# Substitutions at the interface of an antibody Fv and an AhpD family protein

The target is an AhpD family alkylhydroperoxidase from Micrococcales.

Target sequence: MGADLLAIVDIRASQINRCAWCLDMHTADARKAGVEQRKIDLIAAWHEAPALFTEREPAALALTEQVTLLHHEGVTDDVWARVSAVYDEKETVHLLMAIAVINVWNRMNVTARTDLPPEPATAG

Starting Fv, with heavy (HC) and light (LC) chains each numbered sequentially: VH: QVQLVESGGGSVQPGRSLRLSCEASGFTFSENAMHWVRQPPGKGLEWVSSISPLGLETAYADSVKGRFTISRDNARNSLYLQMNSLRLEDTAFYYCAKMDLIPFPFVPAEDYWGQGTLVTVSS VL: QSVLTQPPSASGTPGQRVTISCSGSSSNIIYFGVYWYQQLPGTAPKLLIYRNDKRPSGVPDRFSGSRSGTSASLAISGLRSEDEADYYCAAGEDPHTFAAVFGTGTKVTVL

Predicted complex (target, then binder):
């Protein structure tokens, strides 16, 4: 899984779970992976901005939302079909694990009320 | 008592292969990420590879990508490093380690290190 | 790939305070913190400091750490002859793969 796709998944889960520490980190990761700032800003509204995303990213984002909000409808057949159309079985397992991992981090940091770090000394 | 015991080191010519093993005991192996770290004689530590607790995710130092493969068998509490296309610069002590460098809140770090196994690559 | 740079050596006399710097391009120092390892001759590394400034059980309080931005420091107060060793900083890089990096290492000599 590429660093850009992983950062997008991490950001979306972290938006849904309202984890500030995770968002601070993963928006920085997305910039480091070369994701355009406008794309980062619009991840929460990806449904409304399809031209900003690659062919595979909407499937990953849809899965991220449903796995994160699992108690709503679970993962629906149409989202699973969408994922299966653009990811093979190995890629799908890696994607599911990535979503589970960021949800673990979201839960740990929100529960612990982890403070944002100070801005980097070399920022400038 | 925690133990990490490396084996499989030895002397080989460039271009050949070796497989390192590490047997773990005294902690819940399957809950922990594992690492290989190497140290050329008289030189500094170099992180080589890591593997996630369930074995689904791996990473490699740039110097070994495409040549080395990390794997684990959680049923046997074993960590492996398959080293192909060995080069002179791969000569080092290779350590098996559990390093808690990616911390969760509330969890103190506990590191476990083996004693290392020597790999010598020479003509 | 991230790089953590340390001075190659540091020295002091018994009882002095020695500091070792660690700096680099690893942005994850900010989020996961800096770790410090001591390596006595002929032995495996031993964790001295985790998450910038925390000591594992059994590590004397004369070892202390700090971080400012992407730079970190290990201090050894009350330097003793048994502190003569190599010291490495380290950082985690990726919470999904557990990728990591070690610093270049500092040899501490007790004069």
């Amino acid at each position: 899984m590429g660093a850009d796709l992983l950062a997008i998944v991490d950001i979306r889960a972290s938006q849904i779970n309202r984890c500030a520490w995770c968002l601070d980190m993963h928006t920085a990761d997305a910039r480091k992976a070369g994701v355009e700032q406008r794309k980062i800003d619009l991840i929460a509204a990806w449904h409304e901005a399809p031209a900003l995303f690659t062919e595979r990213e909407p499937a990953a984002l849809a899965l991220t939302e449903q796995v994160t909000l699992l108690h709503h409808e679970g993962v629906t057949d149409d989202v699973w079909a969408r994922v299966s159309a653009v990811y093979d079985e190995k890629e799908t397992v890696h994607l599911l694990m990535a979503i589970a991992v960021i949800n673990v981090w979201n839960r740990m940091n929100v529960t612990a009320r982890t403070d944002l770090p100070p801005e980097p000394a070399t920022a400038g | 008592q925690v133990q990490l015991v490396e084996s499989g080191g030895g002397s080989v010519q460039p271009g050949r292969s070796l497989r390192l093993s590490c047997e773990a005991s005294g902690f819940t192996f399957s809950e922990n990420a594992m690492h290989w770290v190497r140290q050329p004689p008289g030189k500094g530590l170099e992180w080589v590879s890591s593997i996630s607790p369930l074995g689904l995710e791996t990473a490699y130092a740039d110097s070994v990508k495409g040549r080395f493969t990390i794997s684990r068998d959680n049923a046997r509490n074993s960590l492996y490093l398959q080293m192909n296309s060995l080069r002179l610069e791969d000569t080092a002590f290779y350590y098996c380690a559990k390093m808690d460098l990616i911390p969760f809140p509330f969890v103190p770090a506990e590191d476990y290190w083996g004693q290392g196994t020597l790999v010598t690559v020479s003509s | 790939q991230s790089v953590l740079t340390q001075p190659p050596s540091a020295s002091g006399t018994p009882g002095q305070r020695v500091t070792i710097s660690c700096s680099g391009s690893s942005s994850n120092i900010i989020y996961f913190g800096v770790y410090w390892y001591q390596q006595l001759p002929g032995t495996a590394p031993k964790l001295l400091i985790y998450r910038n400034d925390k000591r594992p059980s059994g590590v004397p309080d004369r070892f202390s750490g700090s971080r400012s931005g992407t730079s970190a420091s290990l201090a050894i107060s009350g330097l003793r002859s048994e502190d003569e060793a190599d010291y490495y900083c380290a950082a985690g890089e990726d919470p999904h793969t557990f990728a990591a990096v070690f610093g270049t290492g500092t040899k501490v000599t007790v004069l």

All structures and binding effects described here are computed predictions, and none has been measured.

## The HC CDR3 loop and the LC loops

The first variant changes HC phenylalanine 104 to leucine and LC tyrosine 31 to aspartate. The phenylalanine rests on target Val104, Trp105 and Met108, while the tyrosine contacts target Trp21, Met25 and Pro117 and hydrogen-bonds to Asp24. In the prediction, this looks like a much worse binder than the starting design. No reliable pose emerges, though losing aromatic surface and putting a carboxylate near target Asp24 could both hurt.

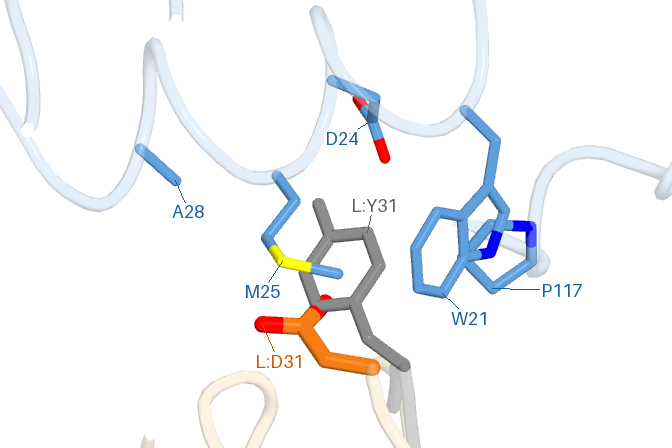
LC tyrosine 31 to aspartate near target Trp21, Asp24 and Met25, with the old side chain gray, the new one orange and target residues blue. Only one of the repeated predictions is pictured each time, with dashes for its possible hydrogen bonds; some don't hold up in repeat predictions, and the text doesn't count them.

Next come HC isoleucine 102 to glutamine and HC proline 103 to threonine. The isoleucine leans on target Trp105, which the proline only grazes. The predicted outcome against the starting design is a gain, so both are kept. The new residues touch Trp105 much as before, and LC Pro95 loses contact with target Met25, so the contacts don't explain the gain.

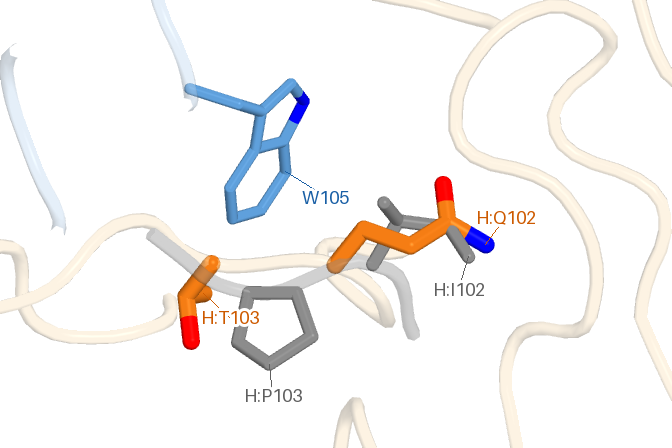
HC isoleucine 102 to glutamine and proline 103 to threonine beside target Trp105.

On that background, HC proline 105 goes to glutamate and LC isoleucine 30 to valine. The proline sits against target Met108, Asn109 and Ala112, the isoleucine against target Pro117. In short, the pair is a predicted setback. Valine keeps its contact, but glutamate only brushes target Thr114. A flexible, charged side chain probably suits this largely nonpolar patch less than proline's compact ring.

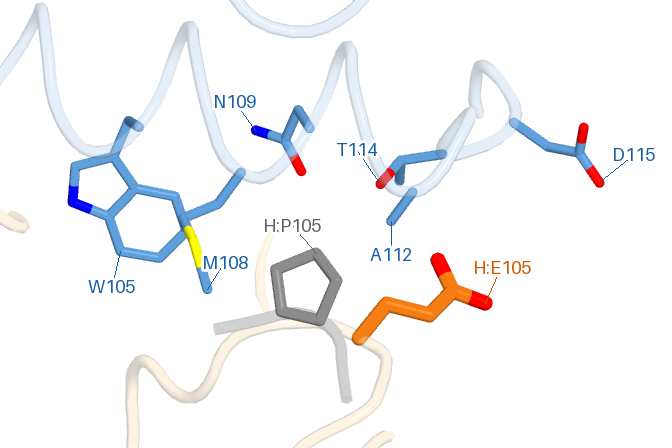
HC proline 105 to glutamate near target Met108, Asn109, Ala112 and Thr114.

Another variant pairs LC tyrosine 31 to leucine with LC histidine 96 to tyrosine. Tyr31 hydrogen-bonds to target Asp24, and His96 to target Asp10 while nestling among Leu6, Ala98 and Val101. This seems to hurt predicted binding badly. There is no dependable pose to inspect, but leucine's side chain cannot hydrogen-bond, and tyrosine may be too big for the histidine's site.

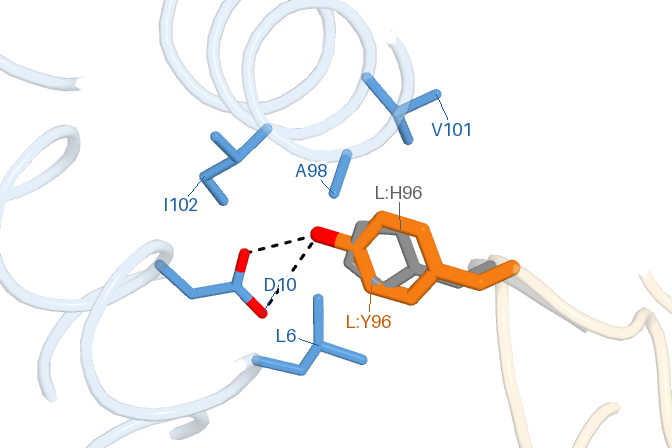
LC histidine 96 to tyrosine among target Leu6, Asp10, Ala98 and Val101.

Now take HC phenylalanine 104 to arginine with LC serine 27 to threonine. The phenylalanine covers target Val104, Trp105 and Met108, and the serine has no stable partner at this stage. Once evaluated, this variant is expected to bind far more weakly than the best design so far. Arginine reaches the same residues, threonine skims target Lys32, and contacts even appear elsewhere. That pattern doesn't explain the loss, although burying a charge on a hydrophobic surface could.

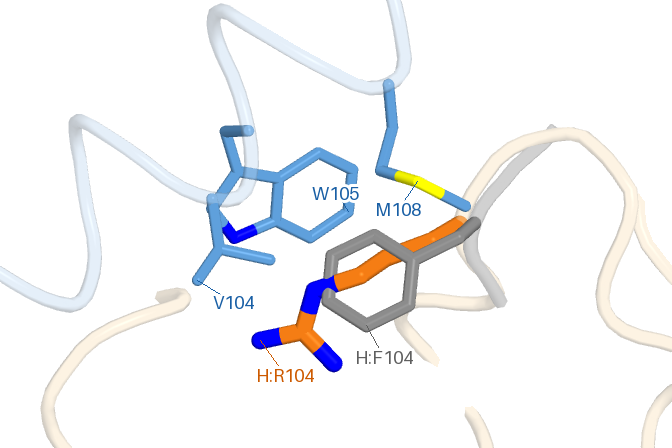
HC phenylalanine 104 to arginine against target Val104, Trp105 and Met108.

LC tyrosine 31 to valine and LC phenylalanine 32 to lysine replace neighboring rings. Both lie on target Trp21 and Met25, and the phenylalanine also meets target Trp105. As modelled, the variant looks like a far worse binder than the best design so far. Its pose is uncertain; plausibly, a small side chain and a charged one cover this patch poorly.

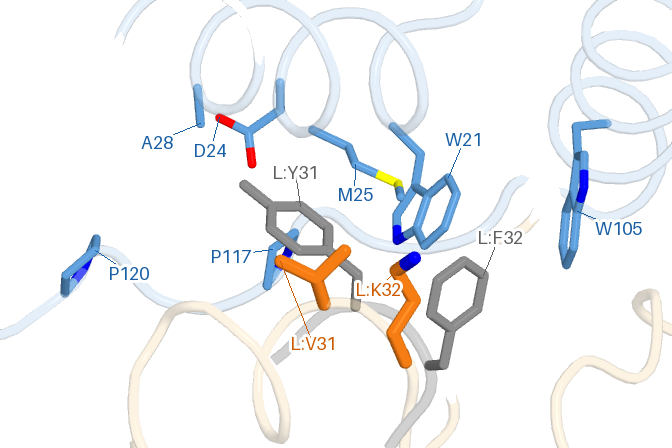
LC tyrosine 31 to valine and phenylalanine 32 to lysine near target Trp21, Met25 and Trp105.

## The HC CDR2 loop and the LC loops

The next substitutions are HC leucine 54 to phenylalanine and LC proline 95 to isoleucine. The leucine just reaches target Met97, and the proline rests on target Trp105. Compared with the best design so far, the computed outcome is a gain, and both carry forward. Phenylalanine settles onto Met97, while isoleucine keeps Trp105 and adds target His26, Val101 and Ile102. Fuller hydrophobic packing at either site, or both, is the likely reason.

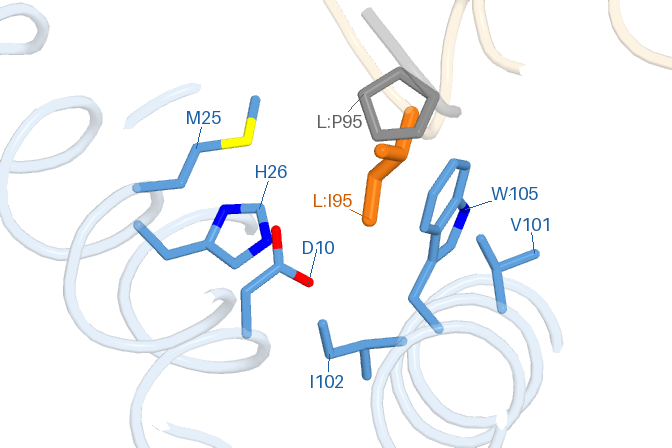
LC proline 95 to isoleucine among target His26, Val101, Ile102 and Trp105.

Then HC glutamate 57 goes to aspartate and LC tyrosine 31 to lysine. The glutamate by now only grazes target His94, while the tyrosine still contacts target Trp21, Asp24, Met25 and Pro117. The verdict is a predicted improvement, and both are kept. Aspartate lies against His94 and hydrogen-bonds to it, though HC Leu56 loses its backbone bond there. Lysine keeps Met25 and forms a salt bridge with target Asp29, and HC Phe106 picks up target Thr111. The new polar pairings may outweigh the lost ones.

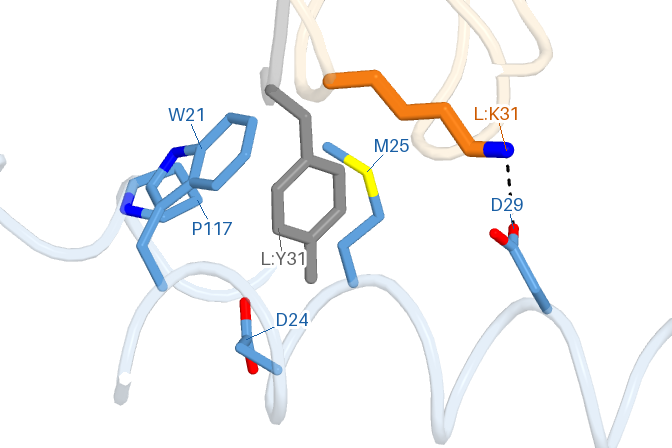
LC tyrosine 31 to lysine near target Asp24, Met25 and Asp29.

LC serine 26 to asparagine comes with LC isoleucine 95 to valine. The serine skims target Pro120, and the isoleucine contacts target His26, Val101, Ile102 and Trp105. The pair seems to hurt modelled binding. Asparagine stays peripheral, while valine retains only Trp105, suggesting that isoleucine's extra carbon supplies useful reach.

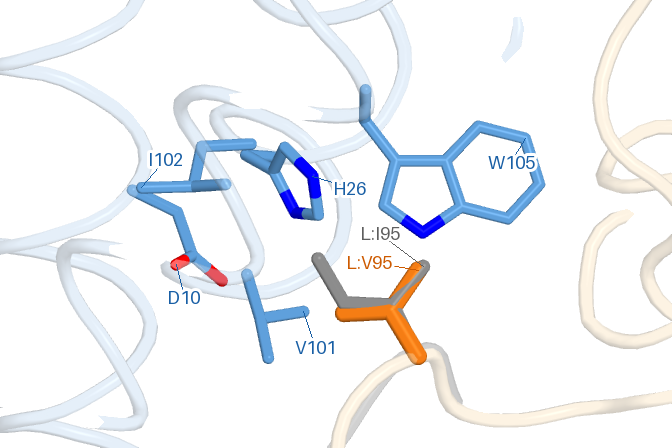
LC isoleucine 95 to valine beside target His26, Val101, Ile102 and Trp105.

## Around target Trp105 and Met97

Consider HC glutamine 102 to leucine with LC lysine 31 back to tyrosine. The glutamine touches target Trp105, and the lysine target Met25 and Asp29. This variant is computed to bind much more weakly than the best design so far. Leucine finds no lasting contact, and tyrosine now hydrogen-bonds to target His26 rather than its earlier partner, Asp24. The salt bridge and several HC contacts disappear, which may reflect a shift of the whole Fv.

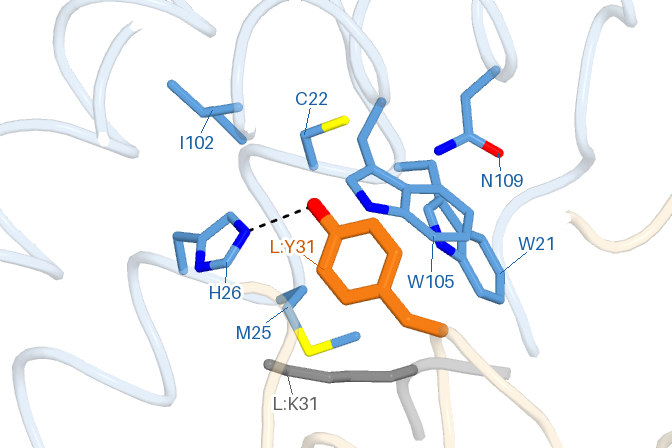
LC lysine 31 to tyrosine near target Trp21, Met25, His26 and Trp105, with the old binder laid onto the new pose.

Another pairing is HC proline 105 to arginine and LC phenylalanine 32 to tryptophan. The proline meets target Met108, Asn109 and Ala112, the phenylalanine target Trp21, Met25 and Trp105. By prediction, this looks like a much poorer binder than the best design so far. No trustworthy pose results, so crowding by the larger side chains is only a guess.

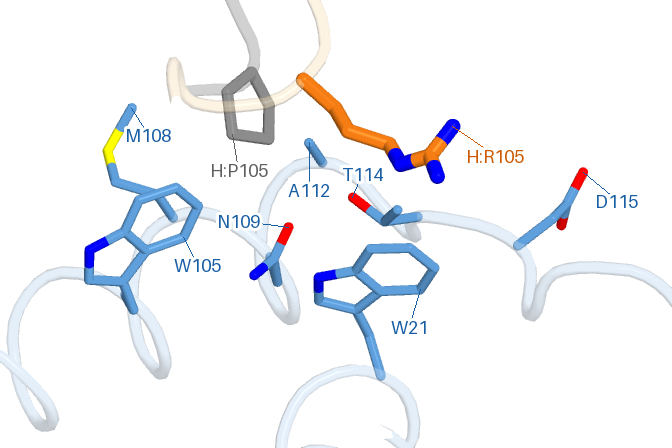
HC proline 105 to arginine near target Met108, Asn109 and Ala112.

HC phenylalanine 54 to leucine is tried alongside LC isoleucine 95 to valine. The ring lies on target Met97, and the isoleucine spans target His26, Val101, Ile102 and Trp105. Relative to the best design so far, the predicted outcome is a loss. Leucine still contacts Met97, but valine again holds only Trp105. That repetition points toward the valine, although it is never tested alone.

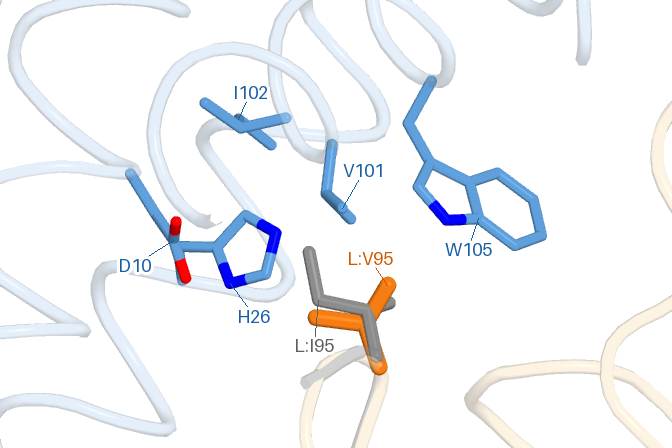
LC isoleucine 95 to valine with target His26, Val101, Ile102 and Trp105.

HC phenylalanine 54 to serine and LC phenylalanine 32 to serine follow. The former contacts target Met97, the latter target Trp21, Met25 and Trp105. Overall, this is a large computed setback. Neither serine holds a contact, and HC Leu56 also leaves Met97, although LC Ile30 gains target Pro118. Serine is probably too small and polar for these surfaces.

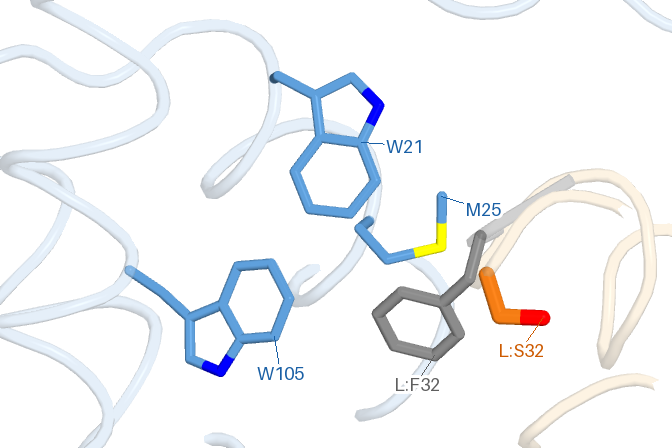
LC phenylalanine 32 to serine facing target Trp21, Met25 and Trp105.

## The LC CDR1 loop and the rim

Next are HC valine 107 to asparagine and LC serine 27 to glycine. The old residues lightly touch target Met108 and Lys32, respectively. The substitutions seem to hurt predicted binding. Neither new residue keeps a stable contact, and HC Phe106 loses target Thr111. These rim positions may help hold their loops in shape.

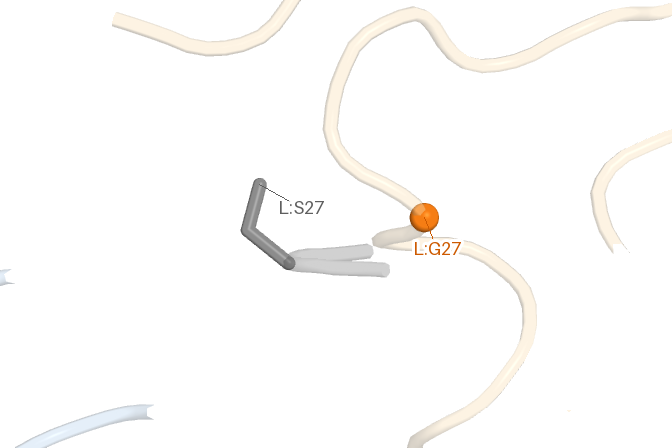
LC serine 27 to glycine, with the old binder laid onto the new pose and no target residue close enough to draw.

LC isoleucine 30 to glutamate is combined with LC lysine 31 to valine. The isoleucine sits on target Pro117 and Pro120, while the lysine contacts target Met25 and pairs with Asp29. This variant is expected to bind far more weakly than the best design so far. Glutamate lies against target Pro117 and Pro118, and valine against target Trp21 and Met25. Losing the salt bridge and setting a charge against prolines may both contribute.

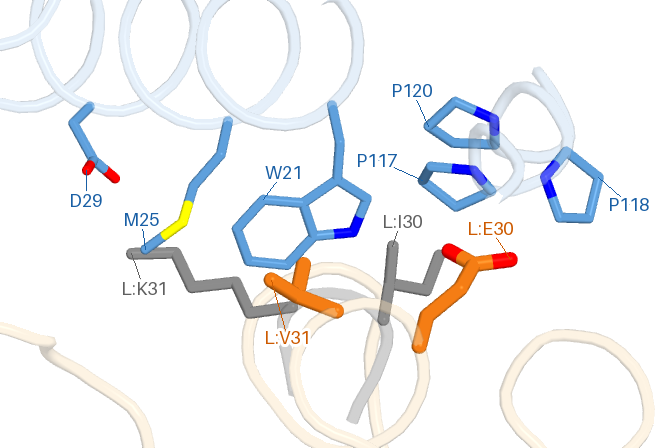
LC isoleucine 30 to glutamate and lysine 31 to valine near target Met25, Asp29, Pro117 and Pro120.

## The whole interface

The best design overall carries HC Phe54, Asp57, Gln102 and Thr103, plus LC Lys31 and Ile95. It is predicted to bind far better than the start, with a confidently modelled interface.

Final sequence: VH: QVQLVESGGGSVQPGRSLRLSCEASGFTFSENAMHWVRQPPGKGLEWVSSISPFGLDTAYADSVKGRFTISRDNARNSLYLQMNSLRLEDTAFYYCAKMDLQTFPFVPAEDYWGQGTLVTVSS VL: QSVLTQPPSASGTPGQRVTISCSGSSSNIIKFGVYWYQQLPGTAPKLLIYRNDKRPSGVPDRFSGSRSGTSASLAISGLRSEDEADYYCAAGEDIHTFAAVFGTGTKVTVL

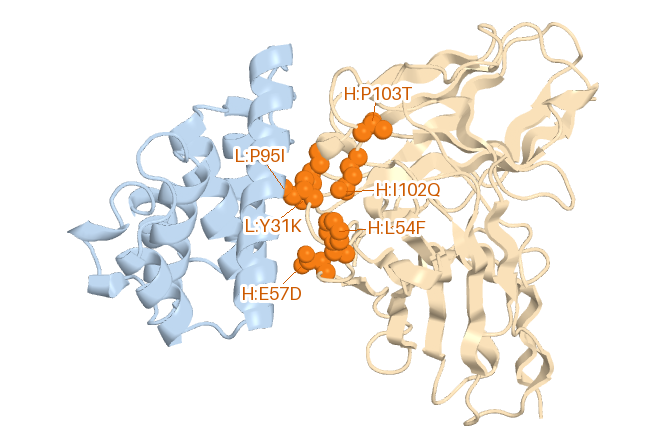
The final complex, with the target pale blue, the binder pale orange and side chains that differ from the start as orange spheres.

Because substitutions always come in pairs, preferences at single positions are inferences. The predictions favor hydrophobic packing around target Trp105: phenylalanines at HC 104 and LC 32, a compact proline at HC 105, and an isoleucine at LC 95 that reaches target Val101 and Ile102. HC Gln102 also rests on Trp105, while HC Phe54 covers target Met97 and LC Ile30 meets target Pro117 and Pro120.

Around that core, they favor matched polar partners: HC Asp57 with target His94, LC His96 with target Asp10, and LC Lys31 with target Asp29. They disfavor variants that put charge on the hydrophobic patches, shorten LC Ile95, shrink or enlarge LC Phe32, or place aspartate, leucine or valine at LC 31.